# Editing a minibinder against a YhcH/YjgK/YiaL family protein

The target is a YhcH/YjgK/YiaL family protein from Phycisphaerales.

Target sequence: MIVDVLNRADYLKNLGPNFQTALAFLNKPRLDELEDDRYDLHGDDVFAIVQTYMTKPVDQRKWEAHKKYLDIQYIISGHEHIGYTQLSMVKPLVPYDAKKEIAFFKGEPGLGSFIPMKAGMFMVLGPQDAHMPSVTLTVPEEVRKIVVKVAVEPTVYPK

Starting binder: RRSVKEVFEEIVEVVVEYAEDKGFDPEDIEEIREKLEESVEFFADEDDPDEAFRDLLEGIKVLLGEFDPDAEEDDDEFFEDYEVEFRRELER

The predicted pose of the binder on its target:
């Protein structure tokens, strides 16, 4: 798990070409003008989802994790908390769904670190990370987010 | 006497019928059934049957919300009506 601001994210380029593709997209001007949709960036290896939603209290959110993709969750506007814990700290609740690329988990009360996220911040989450997105500790508010999905096993050209 | 697993398998059928009555697409209903059958294996092995039952119901509501997020209140009401019946079955 990584939490940082986008204008300090150049080091992610060292993780490989697919992270370079993801950063190139996130550094485009006028991201706030994108419509909510899916944007294919590089085959099945990199794509982005632009979302708009209202935040909810912790008791209305669940822990989730992915298997085939890392998330780069970037906040365009609004404010939310994203809960983080190690996947080993949670118990299965809903089995992995390969079509939706998600599984859900239950944690003990008080589990996790809830990190305030605002415009310009991002979080990187791997398959070993459980996360609880879209959380408010106060009142519901609107958030616009980009989730860039980066394949765990990228396509490699054979020699 | 019925095992915890057999009671939970019966709950799967109740949920499938509920989803049919709500008008879910047949493909979604089949996916719900498959996921719940997997979930029974997770929860039937828990040491505490009451906790296992609560976890199963919570998982059912989460799963249904993935297919119809606008129906959360209806789902809560439906499963409250059945919770007493299934809890009694587990206590036998």
């Amino acid at each position: 798990m990584i939490v940082d601001v986008l204008n300090r994210a150049d080091y992610l380029k060292n993780l490989g070409p697919n992270f370079q593709t993801a950063l190139a997209f996130l550094n485009k001007p006028r991201l706030d003008e994108l419509e909510d949709d899916r944007y294919d960036l590089h085959g099945d290896d990199v794509f982005a989802i632009v979302q708009t939603y209202m935040t909810k209290p912790v008791d209305q959110r669940k822990w989730e994790a992915h298997k085939k993709y890392l998330d780069i969750q970037y906040i365009i506007s609004g404010h939310e908390h994203i809960g983080y814990t190690q996947l080993s700290m949670v118990k299965p609740l809903v089995p992995y769904d390969a079509k939706k690329e998600i599984a859900f988990f239950k944690g003990e009360p008080g589990l996790g670190s809830f990190i305030p996220m605002k415009a310009g911040m991002f979080m990187v989450l791997g398959p070993q990370d459980a996360h609880m997105p879209s959380v408010t500790l106060t009142v519901p508010e609107e958030v616009r987010k980009i989730v860039v999905k980066v394949a765990v096993e990228p396509t490699v050209y054979p020699k | 006497r019925r095992s915890v697993k057999e009671v939970f398998e019966e709950i799967v059928e109740v949920v499938v019928e509920y989803a049919e009555d709500k008008g879910f697409d047949p493909e979604d209903i089949e996916e719900i059934r498959e996921k719940l059958e997997e979930s029974v294996e997770f929860f039937a092995d828990e040491d505490d049957p009451d906790e296992a039952f609560r976890d199963l119901l919570e998982g059912i509501k989460v799963l249904l919300g993935e297919f119809d997020p606008d129906a959360e209140e209806d789902d809560d009401e439906f499963f409250e009506d059945y919770e007493v019946e299934f809890r009694r079955e587990l206590e036998r």

All structures and binding changes described here are computational predictions, not measurements.

## Phe42Ala + Glu58Tyr

If Phe42Ala + Glu58Tyr is applied to the starting binder, predicted binding falls sharply. Phe42, on binder helix 2, rests against target Pro92 and Pro95, while Glu58, on helix 3, touches target Leu93 and forms a salt bridge with Lys62. The mutant cannot be placed reliably, plausibly because it gives up both a packing ring and a complementary charge.

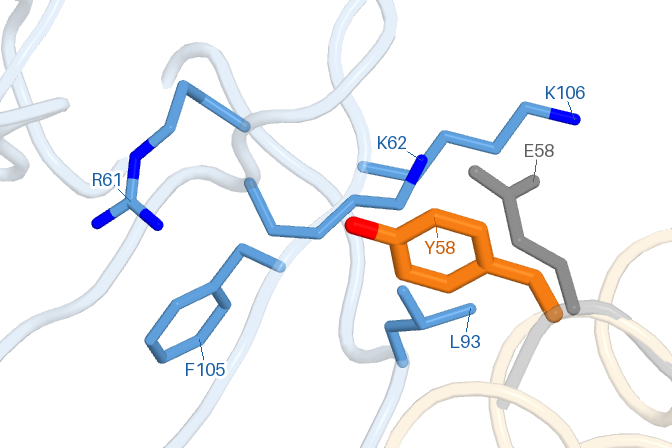
Glu58Tyr overlaid on the earlier pose near target Lys62, Leu93 and Lys106, with the old side chain gray, the new one orange and target residues blue. Throughout, dashed lines are the polar contacts of just the one model drawn; a bond that most other predictions lack is treated as absent in the text.

## Glu38Asp + Phe67Leu

Modelled binding with Glu38Asp + Phe67Leu worsens greatly. Binder Glu38 lies against target Pro95, and binder Phe67 against target Lys100. Both replacements are smaller and may fall short of those partners, though the mutant's placement is too uncertain to tell.

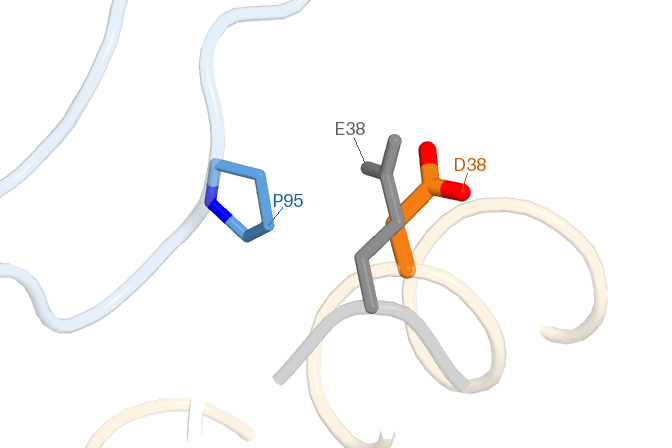
Glu38Asp beside target Pro95.

## Phe43Glu + Phe67Ile

Phe43Glu + Phe67Ile is expected to come out behind the current lead, still the starting binder. A carboxylate replaces the ring covering target Leu93, and the ring against target Lys100 also goes. No dependable binding mode emerges, and either loss could be responsible.

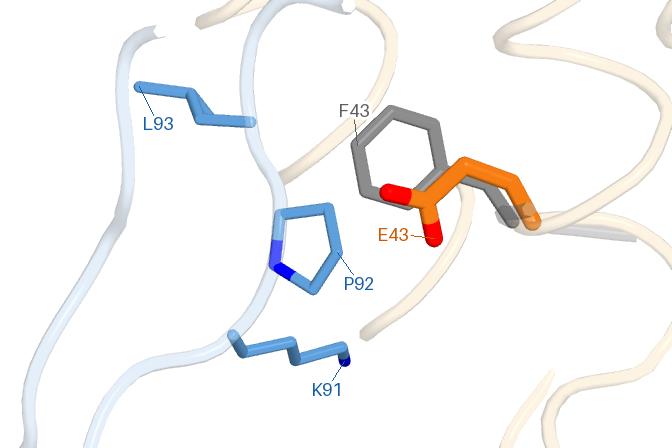
Phe43Glu near target Lys91, Pro92 and Leu93.

## Glu31Asn + Glu37Tyr

With Glu31Asn + Glu37Tyr applied, predicted binding goes up. On binder helix 2, Glu31 holds a negative charge near target Asp97, whereas neutral Asn31 hydrogen-bonds to it. Binder Phe42 also picks up target Val94. Position 37 has no lasting contact before or after, so relief of repulsion is the likelier explanation, though it is not tested alone. Both edits carry forward.

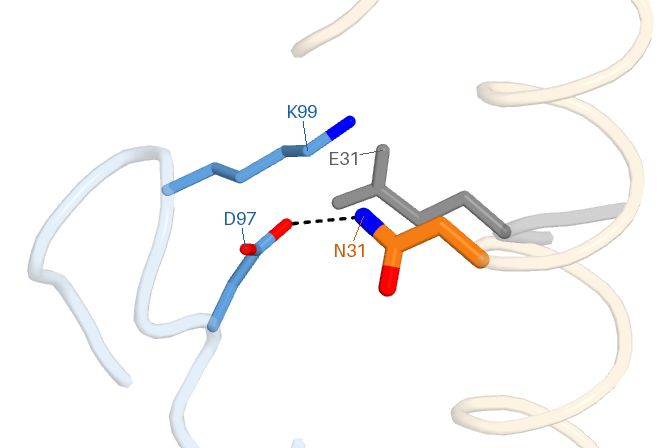
Glu31Asn near target Asp97 and Lys99.

## Glu38Phe + Glu58Arg

Computed binding with Glu38Phe + Glu58Arg worsens markedly. Binder Glu58 pairs with target Lys62 and Lys106 in the current lead, so arginine would probably be repelled there. A ring at 38 may also crowd target Pro95, but the mutant docks too uncertainly to show either effect.

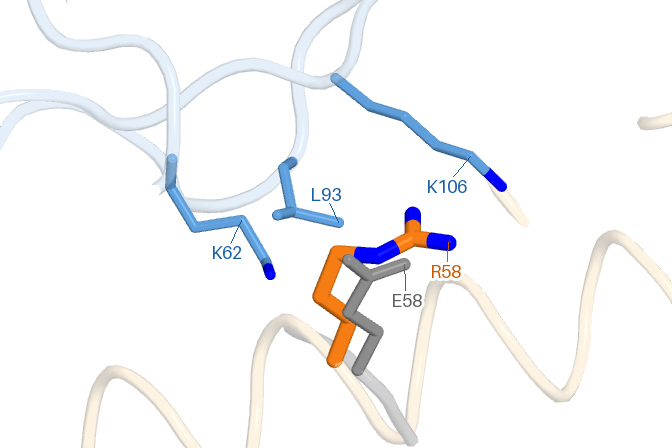
Glu58Arg overlaid on the earlier pose, with target Lys62, Leu93 and Lys106.

## Phe67Tyr + Glu89Ile

Phe67Tyr + Glu89Ile is predicted to finish far ahead of the current lead. Tyr67, on binder helix 3, keeps a ring against target Lys100 and adds a hydrogen bond to Asp97, a natural partner for its hydroxyl. Binder Asp28 gains a salt bridge to target Lys99, and binder Lys35 a hydrogen bond to the backbone of target Tyr96, although binder Glu66 stops packing against Lys100. Position 89, on helix 4, has no steady partner either way, which points to the tyrosine without proving it. Both edits are kept.

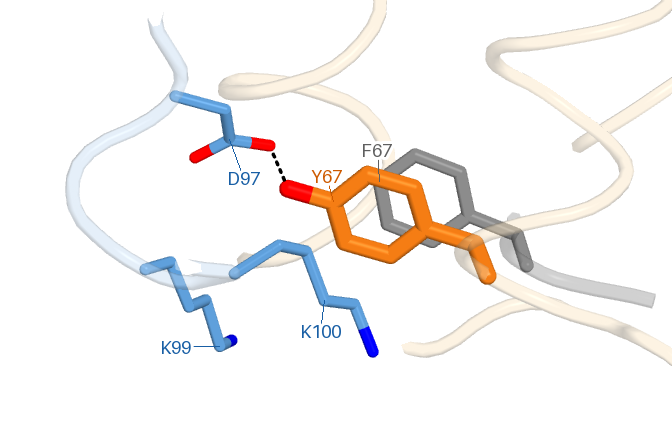
Phe67Tyr with target Asp97, Lys99 and Lys100.

## Lys35Phe + Phe42Tyr + Asp55Tyr

If Lys35Phe + Phe42Tyr + Asp55Tyr is introduced, binding is expected to drop steeply. The edits remove the amine that bonds to target Tyr96 and the acid that pairs with target Lys106, and add a hydroxyl to the ring lying along target Pro92 through Pro95. With no trustworthy complex, their effects cannot be separated.

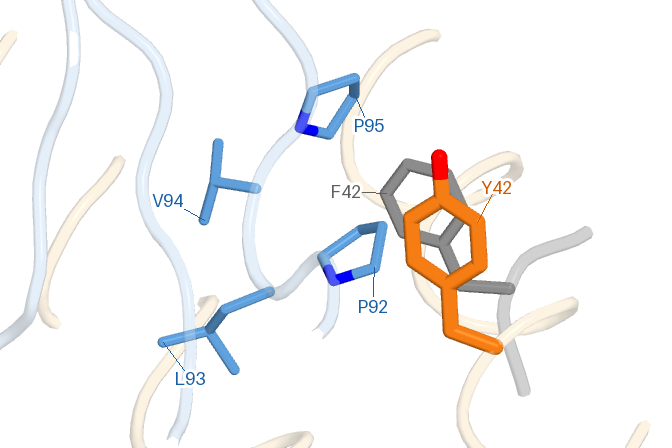
Phe42Tyr beside target Pro92, Leu93, Val94 and Pro95.

## Glu20Arg + Leu64Ile

Predicted binding with Glu20Arg + Leu64Ile holds. Neither binder position, on helices 1 and 3 respectively, engages the target consistently before or after, which probably explains why even a charge reversal is tolerated. The current lead stays.

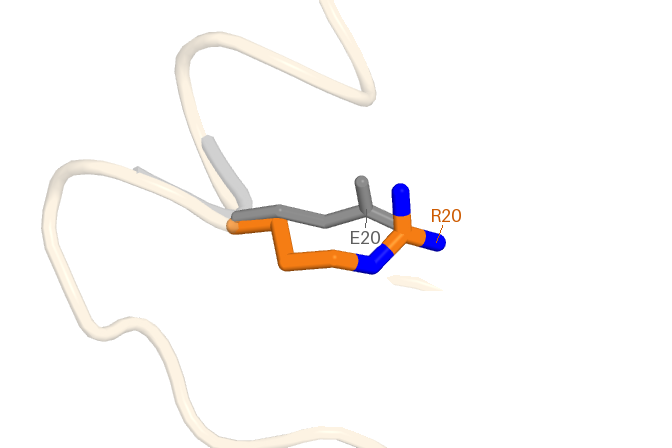
Glu20Arg, with no target residue near enough to draw.

## Glu58Asp + Tyr67Lys

Glu58Asp + Tyr67Lys is expected to land far behind the current lead. Binder Asp58 retains the contacts with target Lys62 and Leu93, but Lys67 lets go of target Asp97 and Lys100. Binder Asp28 also loses target Lys99, Phe42 loses target Val94, and Glu66 loses its backbone hydrogen bond to target Lys100. A new bond from binder Ser39 to the backbone of target Leu93 does not compensate. The contacts suggest position 67 as the larger problem.

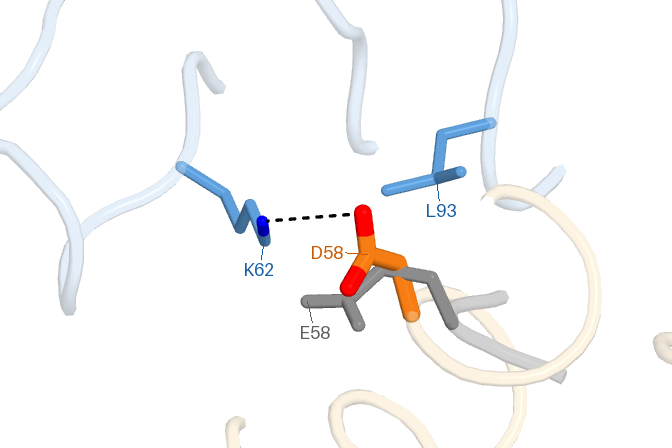
Glu58Asp with target Lys62 and Leu93.

## Asp28Leu + Glu38Arg

Applying Asp28Leu + Glu38Arg sends modelled binding sharply down. Binder Arg38 still touches target Pro95, but Leu28 cannot maintain the salt bridge to target Lys99, and binder Lys35 loses its bond to target Tyr96. Those polar losses may account for the drop.

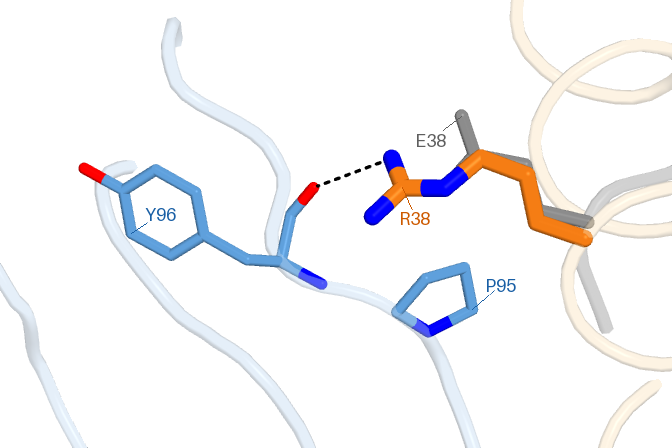
Glu38Arg near target Pro95 and Tyr96.

## Lys35Tyr + Glu58Arg

Predicted binding with Lys35Tyr + Glu58Arg is much weaker. A bulky ring replaces the flexible binder lysine lying across target Pro95 and Asp97, and a positive charge again faces target Lys62. Either could explain why the mutant finds no convincing position.

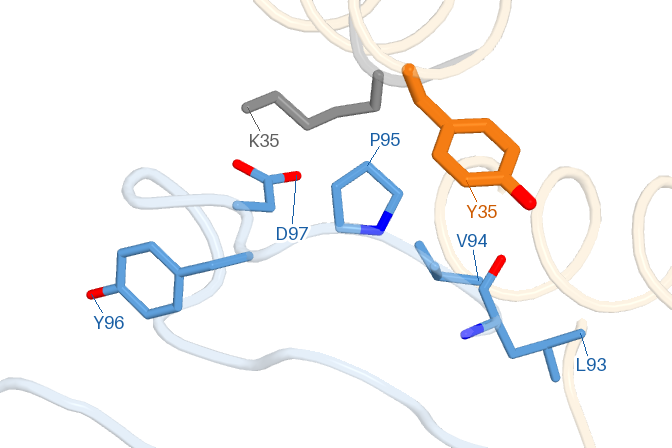
Lys35Tyr overlaid on the earlier pose, along target Leu93 through Asp97.

## Phe42Thr + Gly59Leu

Phe42Thr + Gly59Leu is predicted to trail the current lead by a wide margin. Threonine is probably too small to cover target Pro92 through Pro95 as Phe42 does. Binder Gly59 just grazes target Leu93 and Val94, so leucine might prop the surfaces apart, although the resulting geometry is unresolved.

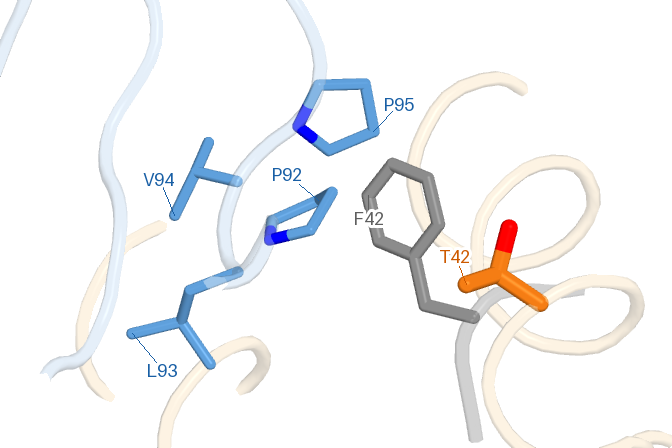
Phe42Thr beside target Pro92, Leu93, Val94 and Pro95.

## Lys35Asn + Asp55Glu

If Lys35Asn + Asp55Glu is applied, computed binding stays about flat. Binder Asn35 hydrogen-bonds to the target backbone at Pro95 instead of Tyr96. Glu55 only brushes target Leu93 and Lys106, but binder Glu58 takes over the Lys106 salt bridge, and binder Tyr67 adds packing against target Asp97. The exchanges seem to cancel, and neither edit is kept.

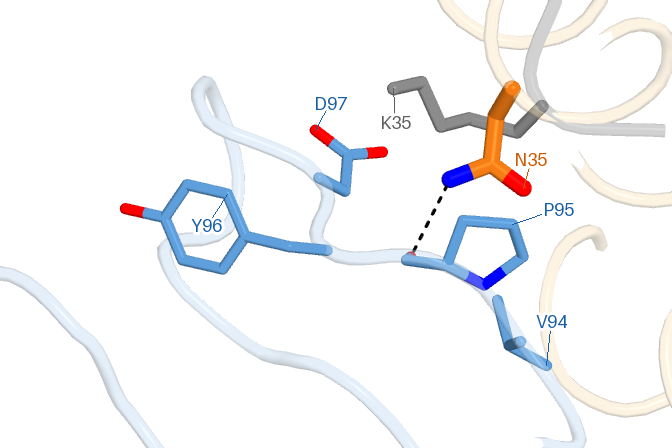
Lys35Asn along target Val94, Pro95, Tyr96 and Asp97.

## Asn31Glu + Val62Tyr

Modelled binding with Asn31Glu + Val62Tyr deteriorates badly. Binder Asn31 only skims target Lys99 in the current lead, but glutamate would restore the negative charge near Asp97. Binder Val62 sits among target Lys62, Val94 and Phe104, where tyrosine may not fit. The mutant yields no reliable arrangement to check either idea.

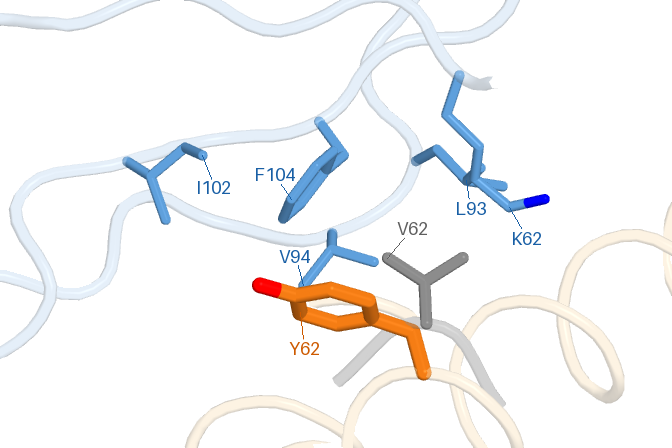
Val62Tyr among target Lys62, Val94, Ile102 and Phe104.

## Lys35Leu + Ser39Met

Lys35Leu + Ser39Met is expected to come out ahead of the current lead. Binder Leu35 gives up the hydrogen bond to target Tyr96 but still lies against Pro95 and Asp97. A helical turn away, Met39 keeps serine's contact with target Pro95 and also reaches Val94. Better nonpolar coverage plausibly outweighs the lost bond, and both edits carry forward.

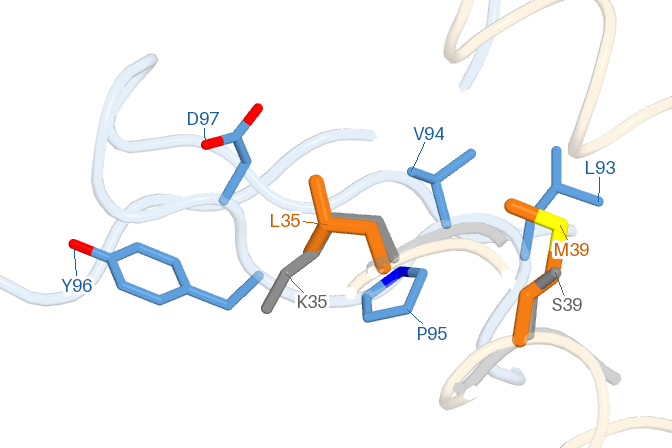
Lys35Leu + Ser39Met along target Leu93 through Asp97.

## Asp55Thr + Glu58Ser

With Asp55Thr + Glu58Ser in place, predicted binding plunges. These helix 3 acids pair with target Lys106 and Lys62 respectively, and short neutral side chains can form neither salt bridge. The mutant has no well-defined docking, consistent with this patch needing negative charge opposite it.

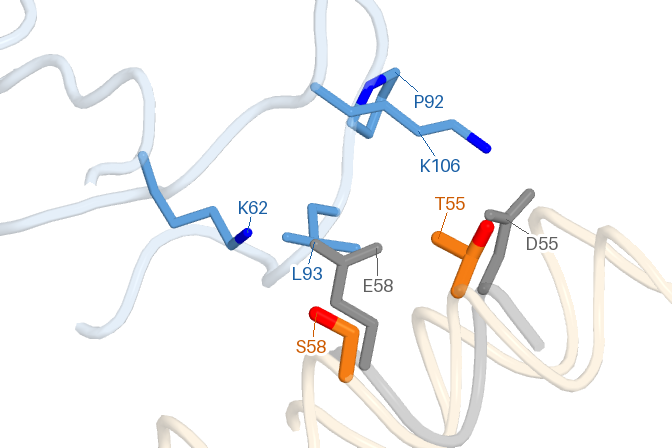
Asp55Thr + Glu58Ser overlaid on the earlier pose, with target Lys62, Leu93 and Lys106.

## Val14Ala + Glu66Leu + Phe78Trp

Computed binding with Val14Ala + Glu66Leu + Phe78Trp improves. Binder Leu66 preserves the contact with target Phe104 and the backbone hydrogen bond to Lys100, and now packs against that lysine too. Binder Glu73 gains a salt bridge to target Arg61. Positions 14 and 78 make no persistent target contact but could act through the fold, so the credit belongs to the set, which is kept.

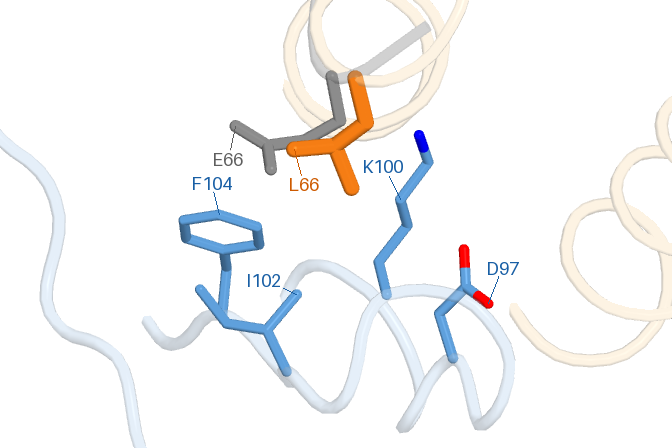
Glu66Leu with target Asp97, Lys100, Ile102 and Phe104.

## What this target wants from a binder

The best design carries Val14Ala + Glu31Asn + Lys35Leu + Glu37Tyr + Ser39Met + Glu66Leu + Phe67Tyr + Phe78Trp + Glu89Ile. It is predicted to bind far better than the start, with a confidently modelled interface.

Final binder: RRSVKEVFEEIVEAVVEYAEDKGFDPEDIENIRELLYEMVEFFADEDDPDEAFRDLLEGIKVLLGLYDPDAEEDDDEWFEDYEVEFRRILER

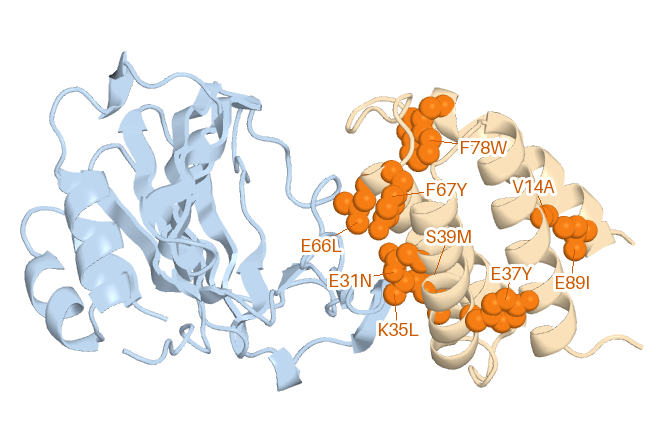
The final complex, with the target pale blue, the binder pale orange and side chains that differ from the start as orange spheres.

The predictions favor a nonpolar center over target Pro92 through Pro95 and Phe104. The binder supplies it with phenylalanines at 42 and 43 and with Leu35, Met39, Val62, Leu63 and Leu66, while Glu38 flanks target Pro95.

Around that center, they favor acids facing the target's basic residues: binder Asp28 for Lys99, Asp55 for Lys106, Glu58 for Lys62, and Glu73 for Lys56 and Arg61. Target Asp97 appears best served by neutral hydrogen-bond donors, here binder Asn31 and Tyr67.

Because the edits always come in combination, advice on any single position is an inference. Still, the predictions argue against removing the binder's rings at 42, 43 or 67, neutralizing or reversing its paired acids, putting an acid at 31, or adding bulk with aromatics at 35, 38 or 62 or leucine at 59.